The target is a PIN domain-containing protein from Catellatospora, and the sequence here may cover just one domain of it. Its binding site combines a helix bearing hydrophobic and polar side chains, an acidic stretch and short strand near the C-terminus, and neighbouring loops.

Target sequence: MNIHVVLDSSALAAYARLDSLAVGELITVVAENGGTVGVPAPVFADTYRVVDGDERKRLTRLLTDDLYTLILPMLADDLLDVAELSLRLPLPLAHAVTQTRRHGASLATFEPGTVRADLDDYDVLSLN

The starting binder, a 112-residue nanobody: EVQLVESGGGLVQAGGSLRLSCVASGIDIKYHYLAWYRQPPGNERDWVATIVGRNEMYADSVKGRFTVSRDNAKNTLYLQMNSLEPEDTATYYCWDLQGDIWGQGTLVTVSS

Predicted starting complex, target first:
């Protein structure tokens, strides 16, 4: 399974809150074009904690829709890379950057400046 | 205002090649999910190829024959079409996901 796009916390929160339709459209189009959008597990968990009940229902649908998204686990093979990045980045973002690199994907974000030191511009999908 | 302008379409014999261009303005394409679609006469618009970051994806019907690429300095998306078949006859469109913007299209006709 090829992960083409990884969501950061800004993207997942916007999806859950309906602050922008771009993320839902991205998930749908990537799936229709034969790709997969990855949601890092720490990003999911932290977003769930900060959104309300209706927004949580939207997040929960992502868990049940295995054709459109994949939850990306934190694995032992990733720990050193995540740990090093987490010295400077919040842990969810550190994991998201690590997953973006590992899969050769693009990080979809509303906050491209937060990863400027850690990803090439080419690896960032800006959702403004 | 975001605009996409396709060019490079035309009449070509089966087995031939064409290169389509899509020049973008109002966006920086290196940050965007970009795709080519085509609409055969009398049919619905079908996905052809996508480029996002380092990833290229292709519809099964064009794999091995078509290549999507971009030149970020020229803000231009390309579709190289080789080994063209009459079934490739269509109007070809480029599409920007973030802006939900389509170009006007460029007609490709492949004669047998």
């Amino acid at each position: 399974m090829n992960i083409h796009v990884v969501l950061d916390s800004s993207a997942l929160a916007a999806y859950a809150r309906l602050d922008s339709l771009a993320v839902g459209e991205l998930i749908t189009v990537v799936a229709e074009n034969g790709g997969t959008v990855g949601v890092p597990a720490p990003v999911f968990a932290d977003t769930y904690r900060v959104v309300d009940g209706d927004e949580r229902k939207r997040l929960t649908r992502l868990l049940t829709d295995d054709l459109y998204t994949l939850i990306l686990p934190m694995l032992a093979d990733d720990l050193l890379d995540v740990a090093e990045l987490s010295l400077r980045l919040p842990l969810p973002l550190a994991h998201a950057v690590t997953q973006t690199r590992r899969h050769g994907a693009s990080l979809a974000t509303f906050e491209p400046g937060t990863v400027r030191a850690d990803l090439d511009d080419y690896d960032v999908l800006s959702l403004n | 205002e975001v605009q996409l302008v396709e060019s490079g379409g035309g009449l070509v014999q089966a087995g031939g090649s064409l290169r389509l261009s899509c020049v973008a303005s109002g966006i920086d394409i290196k940050y965007h999910y970009l795709a080519w679609y085509r609409q055969p006469p009398g049919n619905e618009r079908d996905w052809v190829a996508t480029i996002v970051g380092r990833n290229e994806m292709y519809a099964d019907s064009v794999k091995g024959r078509f290549t999507v690429s971009r030149d970020n300095a020229k803000n231009t998306l390309y579709l190289q079409m080789n080994s063209l078949e009459p079934e490739d006859t269509a109007t070809y469109y480029c599409w920007d996901l973030q802006g939900d913007i389509w170009g006007q299209g460029t007609l490709v006709t492949v004669s047998s």

Numbering is sequential along each chain, not by an antibody scheme. Every structure and every verdict on binding here comes from computation rather than experiment.

Each candidate is made from, and compared with, the best design so far, called the reference. At first this is the starting nanobody.

## Candidate 1: V52I

What does an extra carbon do at this CDR2 position? V52I gives a large predicted loss. The binder's Val52 rests against target Leu125, whereas the mutant cannot be placed reliably on the target. Isoleucine is also hydrophobic, so size or shape may be the difficulty.

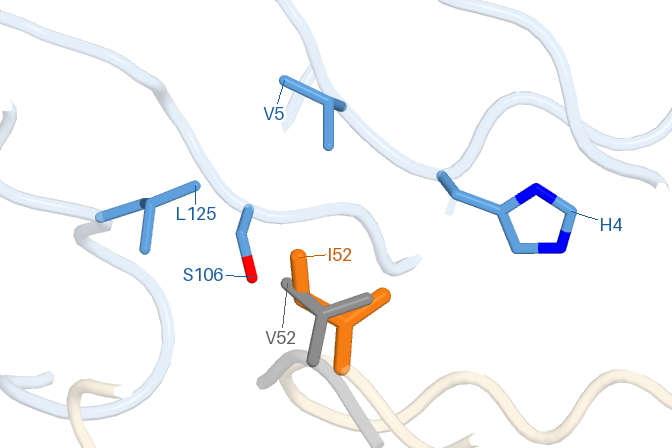
V52I is shown with the old side chain in gray, the new one in orange, and target His4, Val5, Ser106 and Leu125 in blue. Here and below, any dashes link polar atoms that lie close in one sampled model; a bond that most other predictions lack is treated as absent in the text.

## Candidate 2: N55T

Can one polar residue replace another in CDR2? With N55T, the predicted loss is large. The binder's Asn55 lies against target His4 and hydrogen-bonds to the backbone of Gly104. No dependable complex emerges with threonine, whose shorter, branched side chain may not reproduce the amide's geometry.

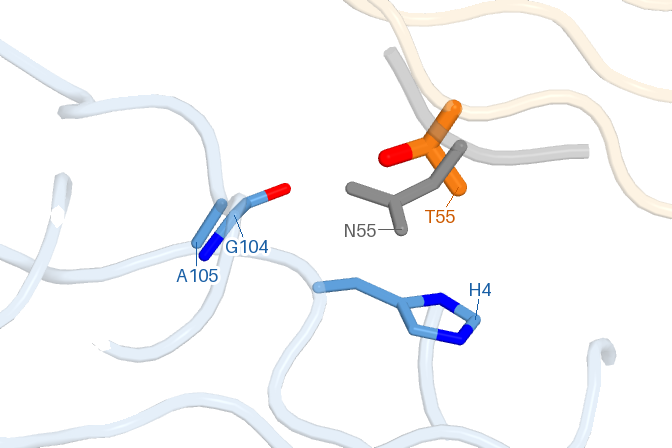
N55T appears beside target His4, Gly104 and Ala105.

## Candidate 3: L97I

How does leucine's isomer fare in CDR3? A large predicted loss follows L97I. The binder's Leu97 nestles against Glu25, Leu26 and Val29 on the target helix, while the mutant's placement is uncertain. Isoleucine branches closer to the backbone, which may suit this surface poorly.

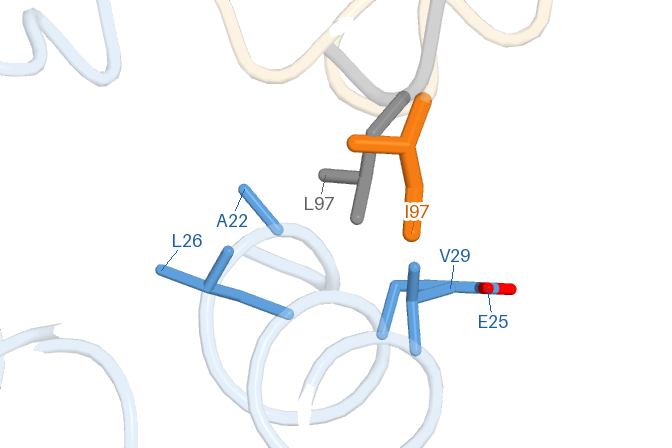
L97I is drawn with target Ala22, Glu25, Leu26 and Val29.

## Candidate 4: Y33R

What happens when a CDR1 ring gives way to a positive charge? Y33R brings a large predicted loss. The binder's Tyr33 covers target Leu26, Val29 and Val30 and hydrogen-bonds to target Asn33. Arginine yields no trustworthy pose, plausibly because a flexible, charged side chain is a poor cover for a hydrophobic patch.

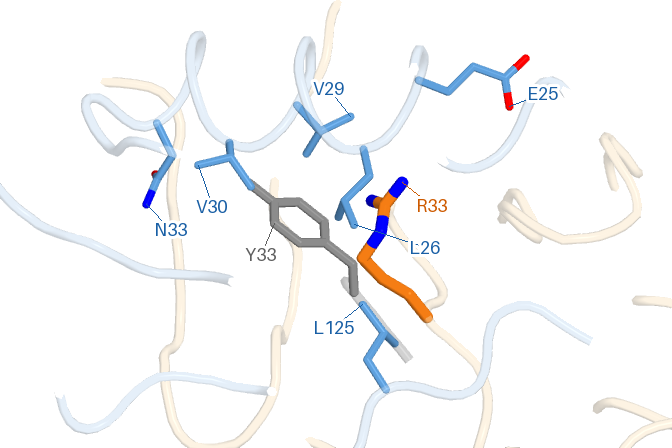
Y33R is shown among target Glu25, Leu26, Val29, Val30, Asn33 and Leu125.

## Candidate 5: T50K

Does lysine suit position 50 in CDR2? T50K comes out as a large predicted loss. In the reference, the binder's Thr50 hydrogen-bonds to target Asn33. The mutant's contacts are uncertain, but lysine may be too long for a spot that a compact hydroxyl serves.

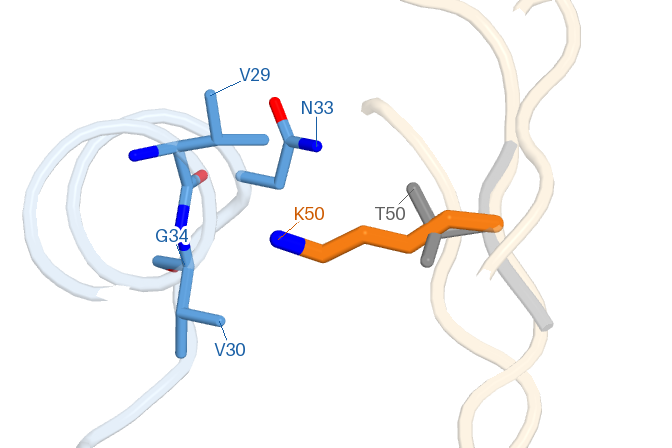
T50K is laid onto the reference pose, with target Val29, Val30, Asn33 and Gly34.

## Candidate 6: T50L

What about a hydrophobic residue at the same position? T50L also produces a large predicted loss. Leucine's side chain cannot make threonine's hydrogen bond to target Asn33, and no reliable arrangement is found. Taken with lysine, this suggests a need for small size, a hydroxyl, or both.

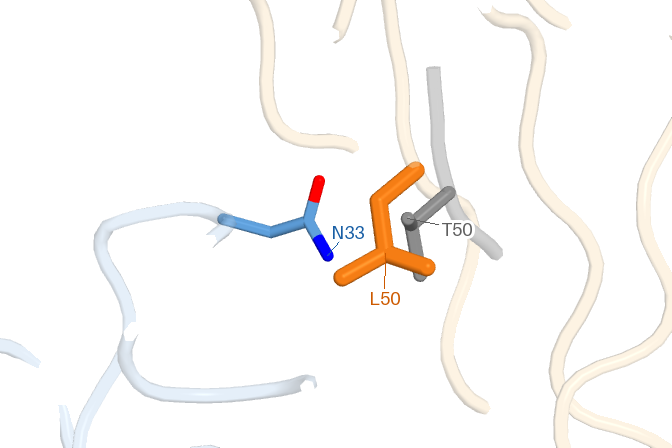
T50L appears next to target Asn33.

## Candidate 7: R54G

What follows from removing the CDR2 arginine side chain? The result of R54G is a large predicted loss. The binder's Arg54 forms salt bridges with target Asp120 and Asp123 and leans on the latter. Glycine supplies neither charge nor reach and may loosen the loop, which could explain why the mutant has no convincing pose.

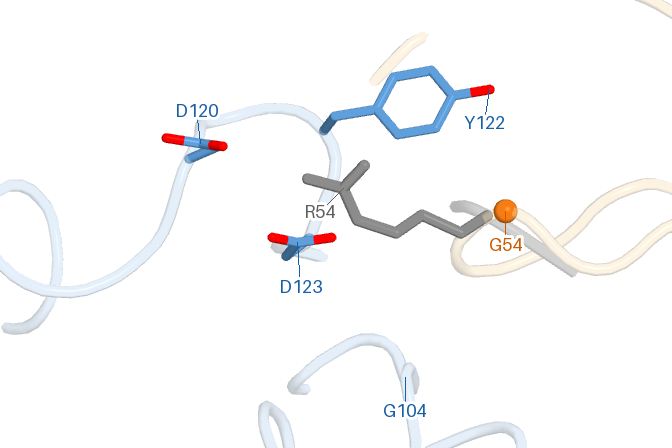
R54G is overlaid on the reference pose, with target Gly104, Asp120, Tyr122 and Asp123.

## Candidate 8: N55S

How does a smaller polar residue do at CDR2 position 55? N55S leads to a large predicted loss. Asparagine's contacts with target His4 and Gly104 give way to an uncertain complex. Serine is unbranched, so branching alone cannot explain both this and the threonine result; each may lack the amide's reach.

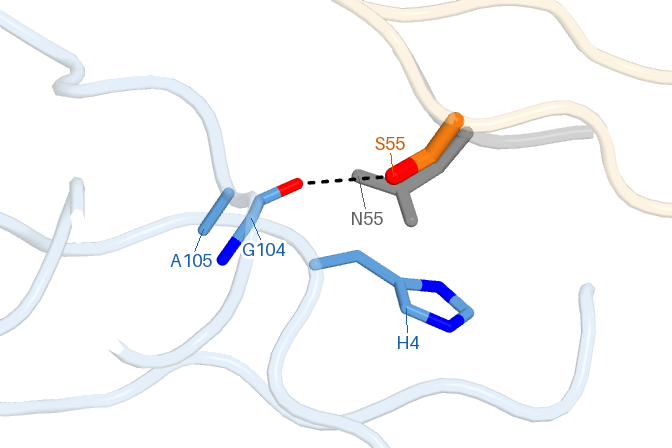
N55S is drawn near target His4, Gly104 and Ala105.

## Candidate 9: W95L

Can leucine stand in for the CDR3 tryptophan at position 95? For W95L, a large loss is predicted. The binder's Trp95 presses against target Val29, and the leucine version cannot be positioned with confidence. The broad ring may fill space or support the binder's loops in a way leucine cannot.

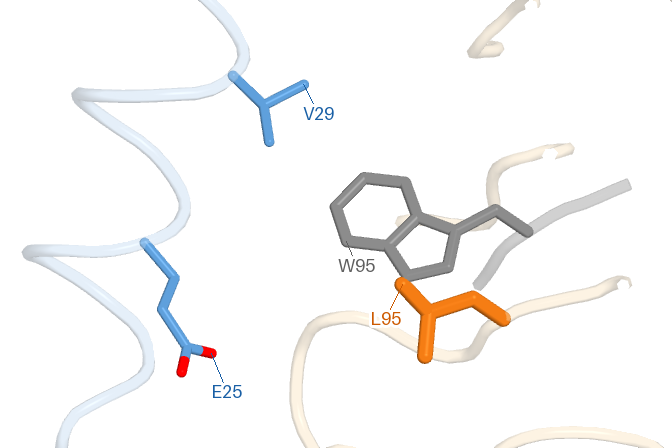
W95L is shown with target Glu25 and Val29.

## Candidate 10: N55F

What does an aromatic ring do at CDR2 position 55? N55F causes a large predicted loss. Phenylalanine could in principle lie against target His4, but its side chain cannot replace asparagine's hydrogen bond to target Gly104. Without a reliable pose, added bulk and lost polarity cannot be told apart.

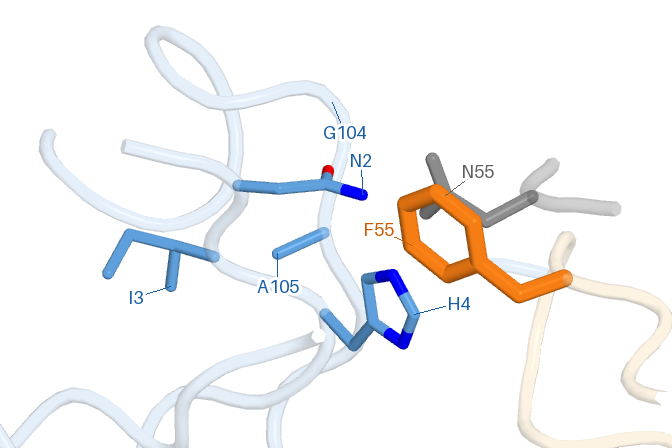
N55F appears with target Asn2, Ile3, His4, Gly104 and Ala105.

## Candidate 11: G53L

What if the CDR2 glycine acquires a side chain? G53L registers a large predicted loss. The binder's Gly53 only grazes target Ser106 and Tyr122, and the mutant's position is unresolved. Leucine may crowd the interface, or the loop may need a backbone shape that glycine adopts more easily.

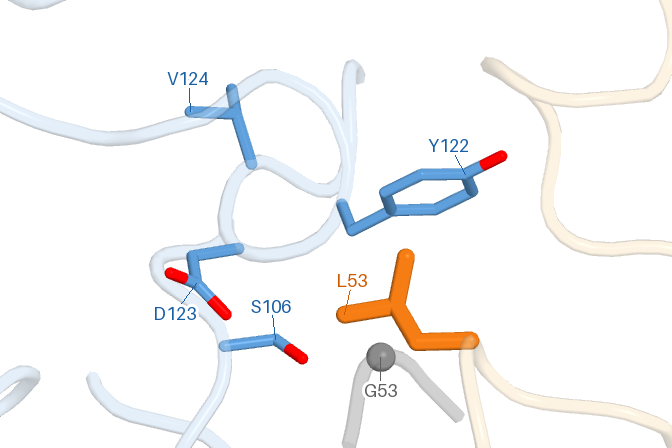
G53L is drawn beside target Ser106, Tyr122, Asp123 and Val124.

## Candidate 12: N55R

How does a long, charged residue fare at CDR2 position 55? N55R amounts to a large predicted loss. Arginine keeps the contacts with target His4 and Gly104, and adds hydrogen bonds to target Asn2 and the backbones of Ile3 and His103. Elsewhere, the binder's Met57 loses its packing against target Asn33. These contacts do not readily explain so large a drop, and extra hydrogen bonds evidently do not guarantee a gain.

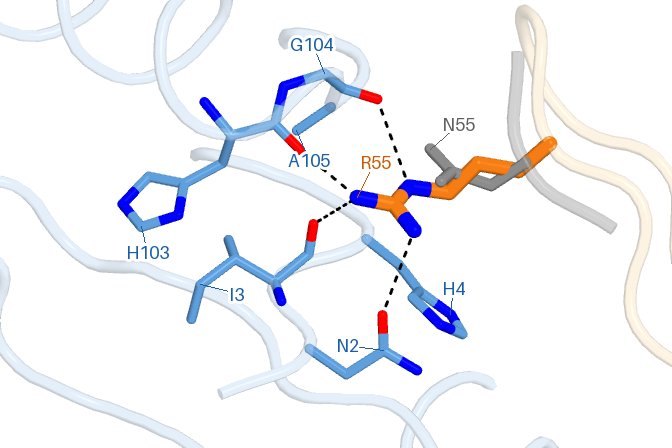
N55R is shown among target Asn2, Ile3, His4, His103, Gly104 and Ala105.

## Candidate 13: Y31G

What happens when tyrosine becomes glycine at CDR1 position 31? Y31G gives a predicted gain and becomes the reference. The binder's Tyr31 packs against target Asp121 and Ser126, hydrogen-bonds to Asp121, and makes a backbone-to-backbone hydrogen bond with Ser126. Glycine merely brushes these residues and target Tyr122, Val124 and Leu125, while the binder's Val52 stops packing against Leu125. The thinner contacts do not explain the gain, though a more flexible loop might settle with less strain.

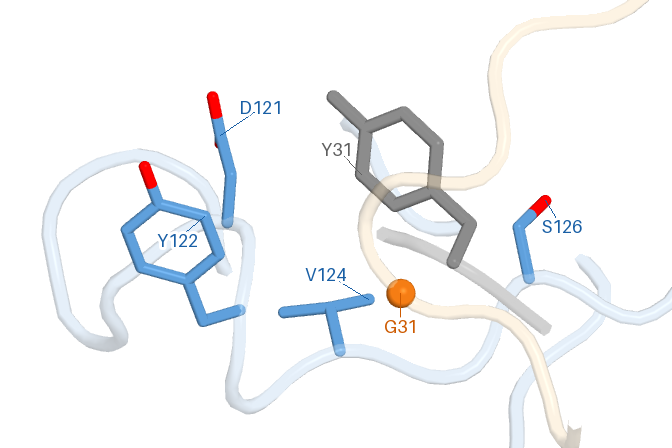
Y31G appears with target Asp121, Tyr122, Val124 and Ser126.

## Candidate 14: Y33P

Does proline suit CDR1 position 33? Against the new reference, Y33P shows a large predicted loss. Tyrosine's packing on target Leu26, Val29 and Val30 and its hydrogen bond to target Asn33 give way to an unreliable pose. Like arginine, proline lacks the aromatic ring, and it may also distort the backbone.

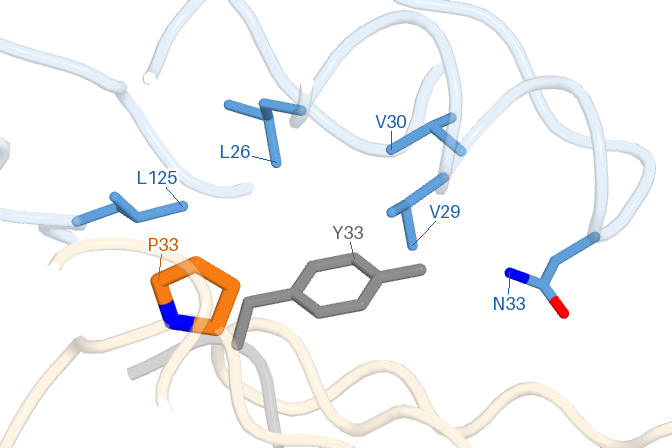
Y33P is drawn with target Leu26, Val29, Val30, Asn33 and Leu125.

## Candidate 15: K30I

What comes of trading a CDR1 charge for a hydrophobic side chain? A predicted gain follows K30I, which joins Y31G in the reference. The binder's Lys30 packs against target Asp121 and forms a salt bridge with it. Isoleucine gives up the bridge but contacts both Asp121 and Tyr122. Elsewhere, packing is lost between binder Tyr33 and target Leu26, and between binder Trp95 and target Glu25. Covering the Tyr122 ring may be worth more than a salt bridge that competes with water.

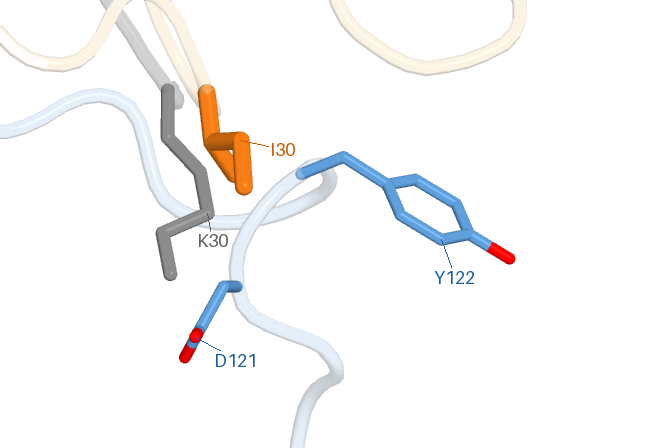
K30I is shown beside target Asp121 and Tyr122.

## Candidate 16: V52N

How does an amide do at CDR2 position 52? V52N carries a large predicted loss. In the reference, the binder's Val52 now only skims target Ser106 and Leu125. Asparagine hydrogen-bonds to Ser106, but the binder's Asn55 no longer rests on target His4. Together with V52I, this suggests that valine's compact, nonpolar shape helps seat the loop.

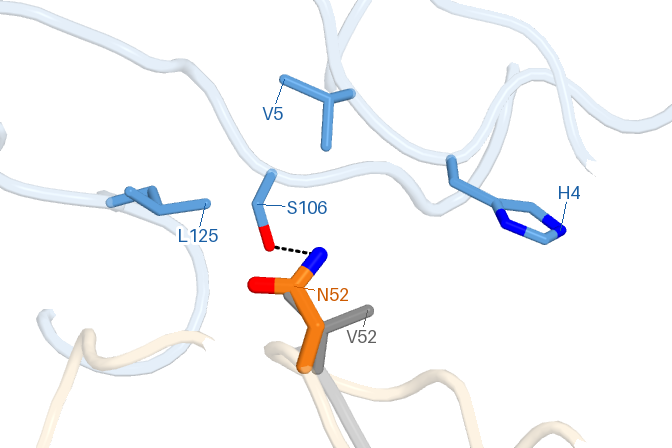
V52N appears among target His4, Val5, Ser106 and Leu125.

## Candidate 17: L97T

Can a small polar residue serve at CDR3 position 97? The predicted loss from L97T is large. Leucine reaches target Leu26 and Val29, whereas threonine keeps only Val29. The binder's Tyr33 gains a hydrogen bond to target His4 and packing against Val5, and its Trp47 gains a hydrogen bond to target Asn33. These may reflect a shifted fit that does not make up for poorer coverage of the helix.

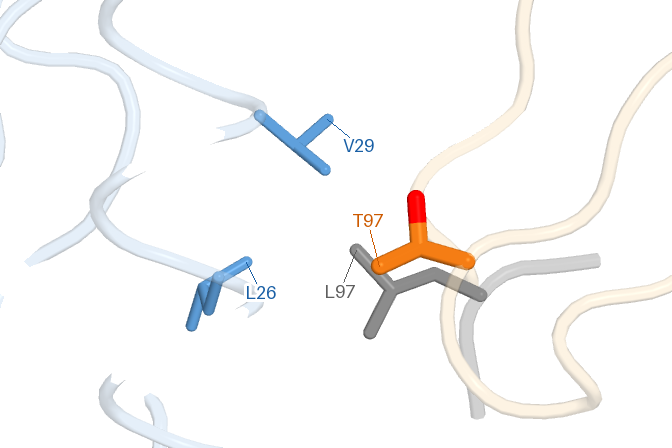
L97T is drawn next to target Leu26 and Val29.

## Candidate 18: L97M

What does methionine do in the same place? L97M leaves predicted binding essentially unchanged, so the reference keeps leucine. Methionine preserves the packing against target Leu26 and Val29. The binder's Asp100 is no longer close to the like-charged target Glu25, with no evident net benefit. Unlike isoleucine and threonine, leucine and methionine do not branch next to the backbone, which may help them reach across the helix.

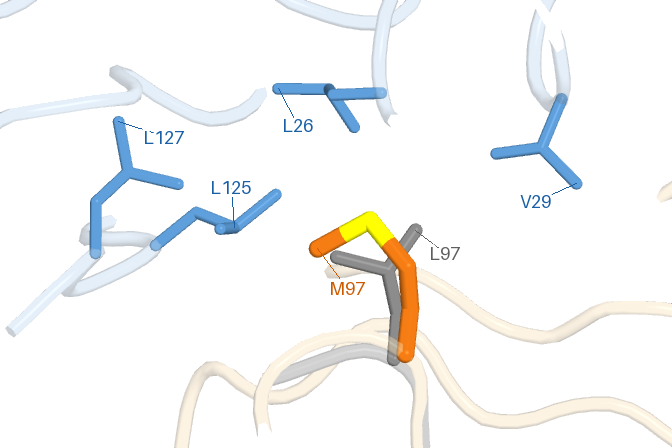
L97M is shown with target Leu26, Val29, Leu125 and Leu127.

## The resulting design

The best design overall carries Y31G and K30I. It shows a large predicted gain over the starting nanobody, and its interface is modelled with confidence.

Final sequence: EVQLVESGGGLVQAGGSLRLSCVASGIDIIGHYLAWYRQPPGNERDWVATIVGRNEMYADSVKGRFTVSRDNAKNTLYLQMNSLEPEDTATYYCWDLQGDIWGQGTLVTVSS

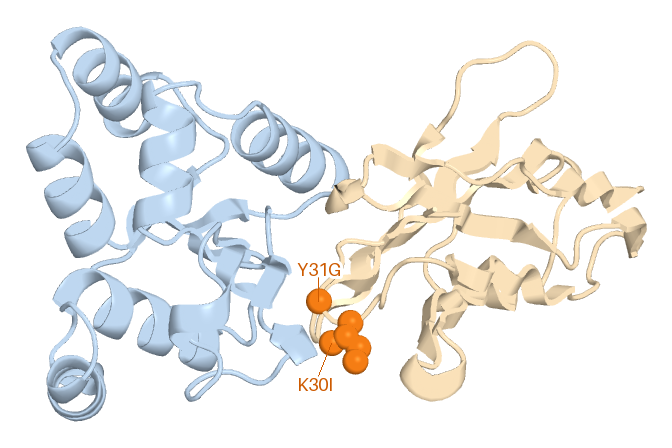
The whole final complex shows the target in pale blue and the binder in pale orange, with side chains that differ from the start as orange spheres.

## What this target wants from a binder

Along the target helix, the predictions favor hydrophobic cover: aromatic Tyr33 and Trp95 on the binder, and leucine or methionine at position 97, together lying over target Leu26, Val29 and Val30. The binder's Tyr33 and small, polar Thr50 hydrogen-bond to target Asn33. Binder Trp47 and Met57 also touch that residue, and binder Gln98 meets target Leu125 and Ser126, but no candidate tests these positions.

In CDR2, the predictions favor Arg54 facing target Asp120 and Asp123, Asn55 against target His4 and Gly104, and compact Val52 and Gly53. In CDR1, they favor hydrophobic isoleucine at position 30, beside target Tyr122, and glycine over tyrosine at 31.

The predictions argue against added bulk at binder positions 50, 52 and 53, an amide at 52, removing the aromatic rings at 33 and 95, and branching next to the backbone at 97. They also disfavor glycine at 54 and every replacement tried at 55. On this surface, they appear to reward how well a side chain fits more than the hydrogen bonds it adds.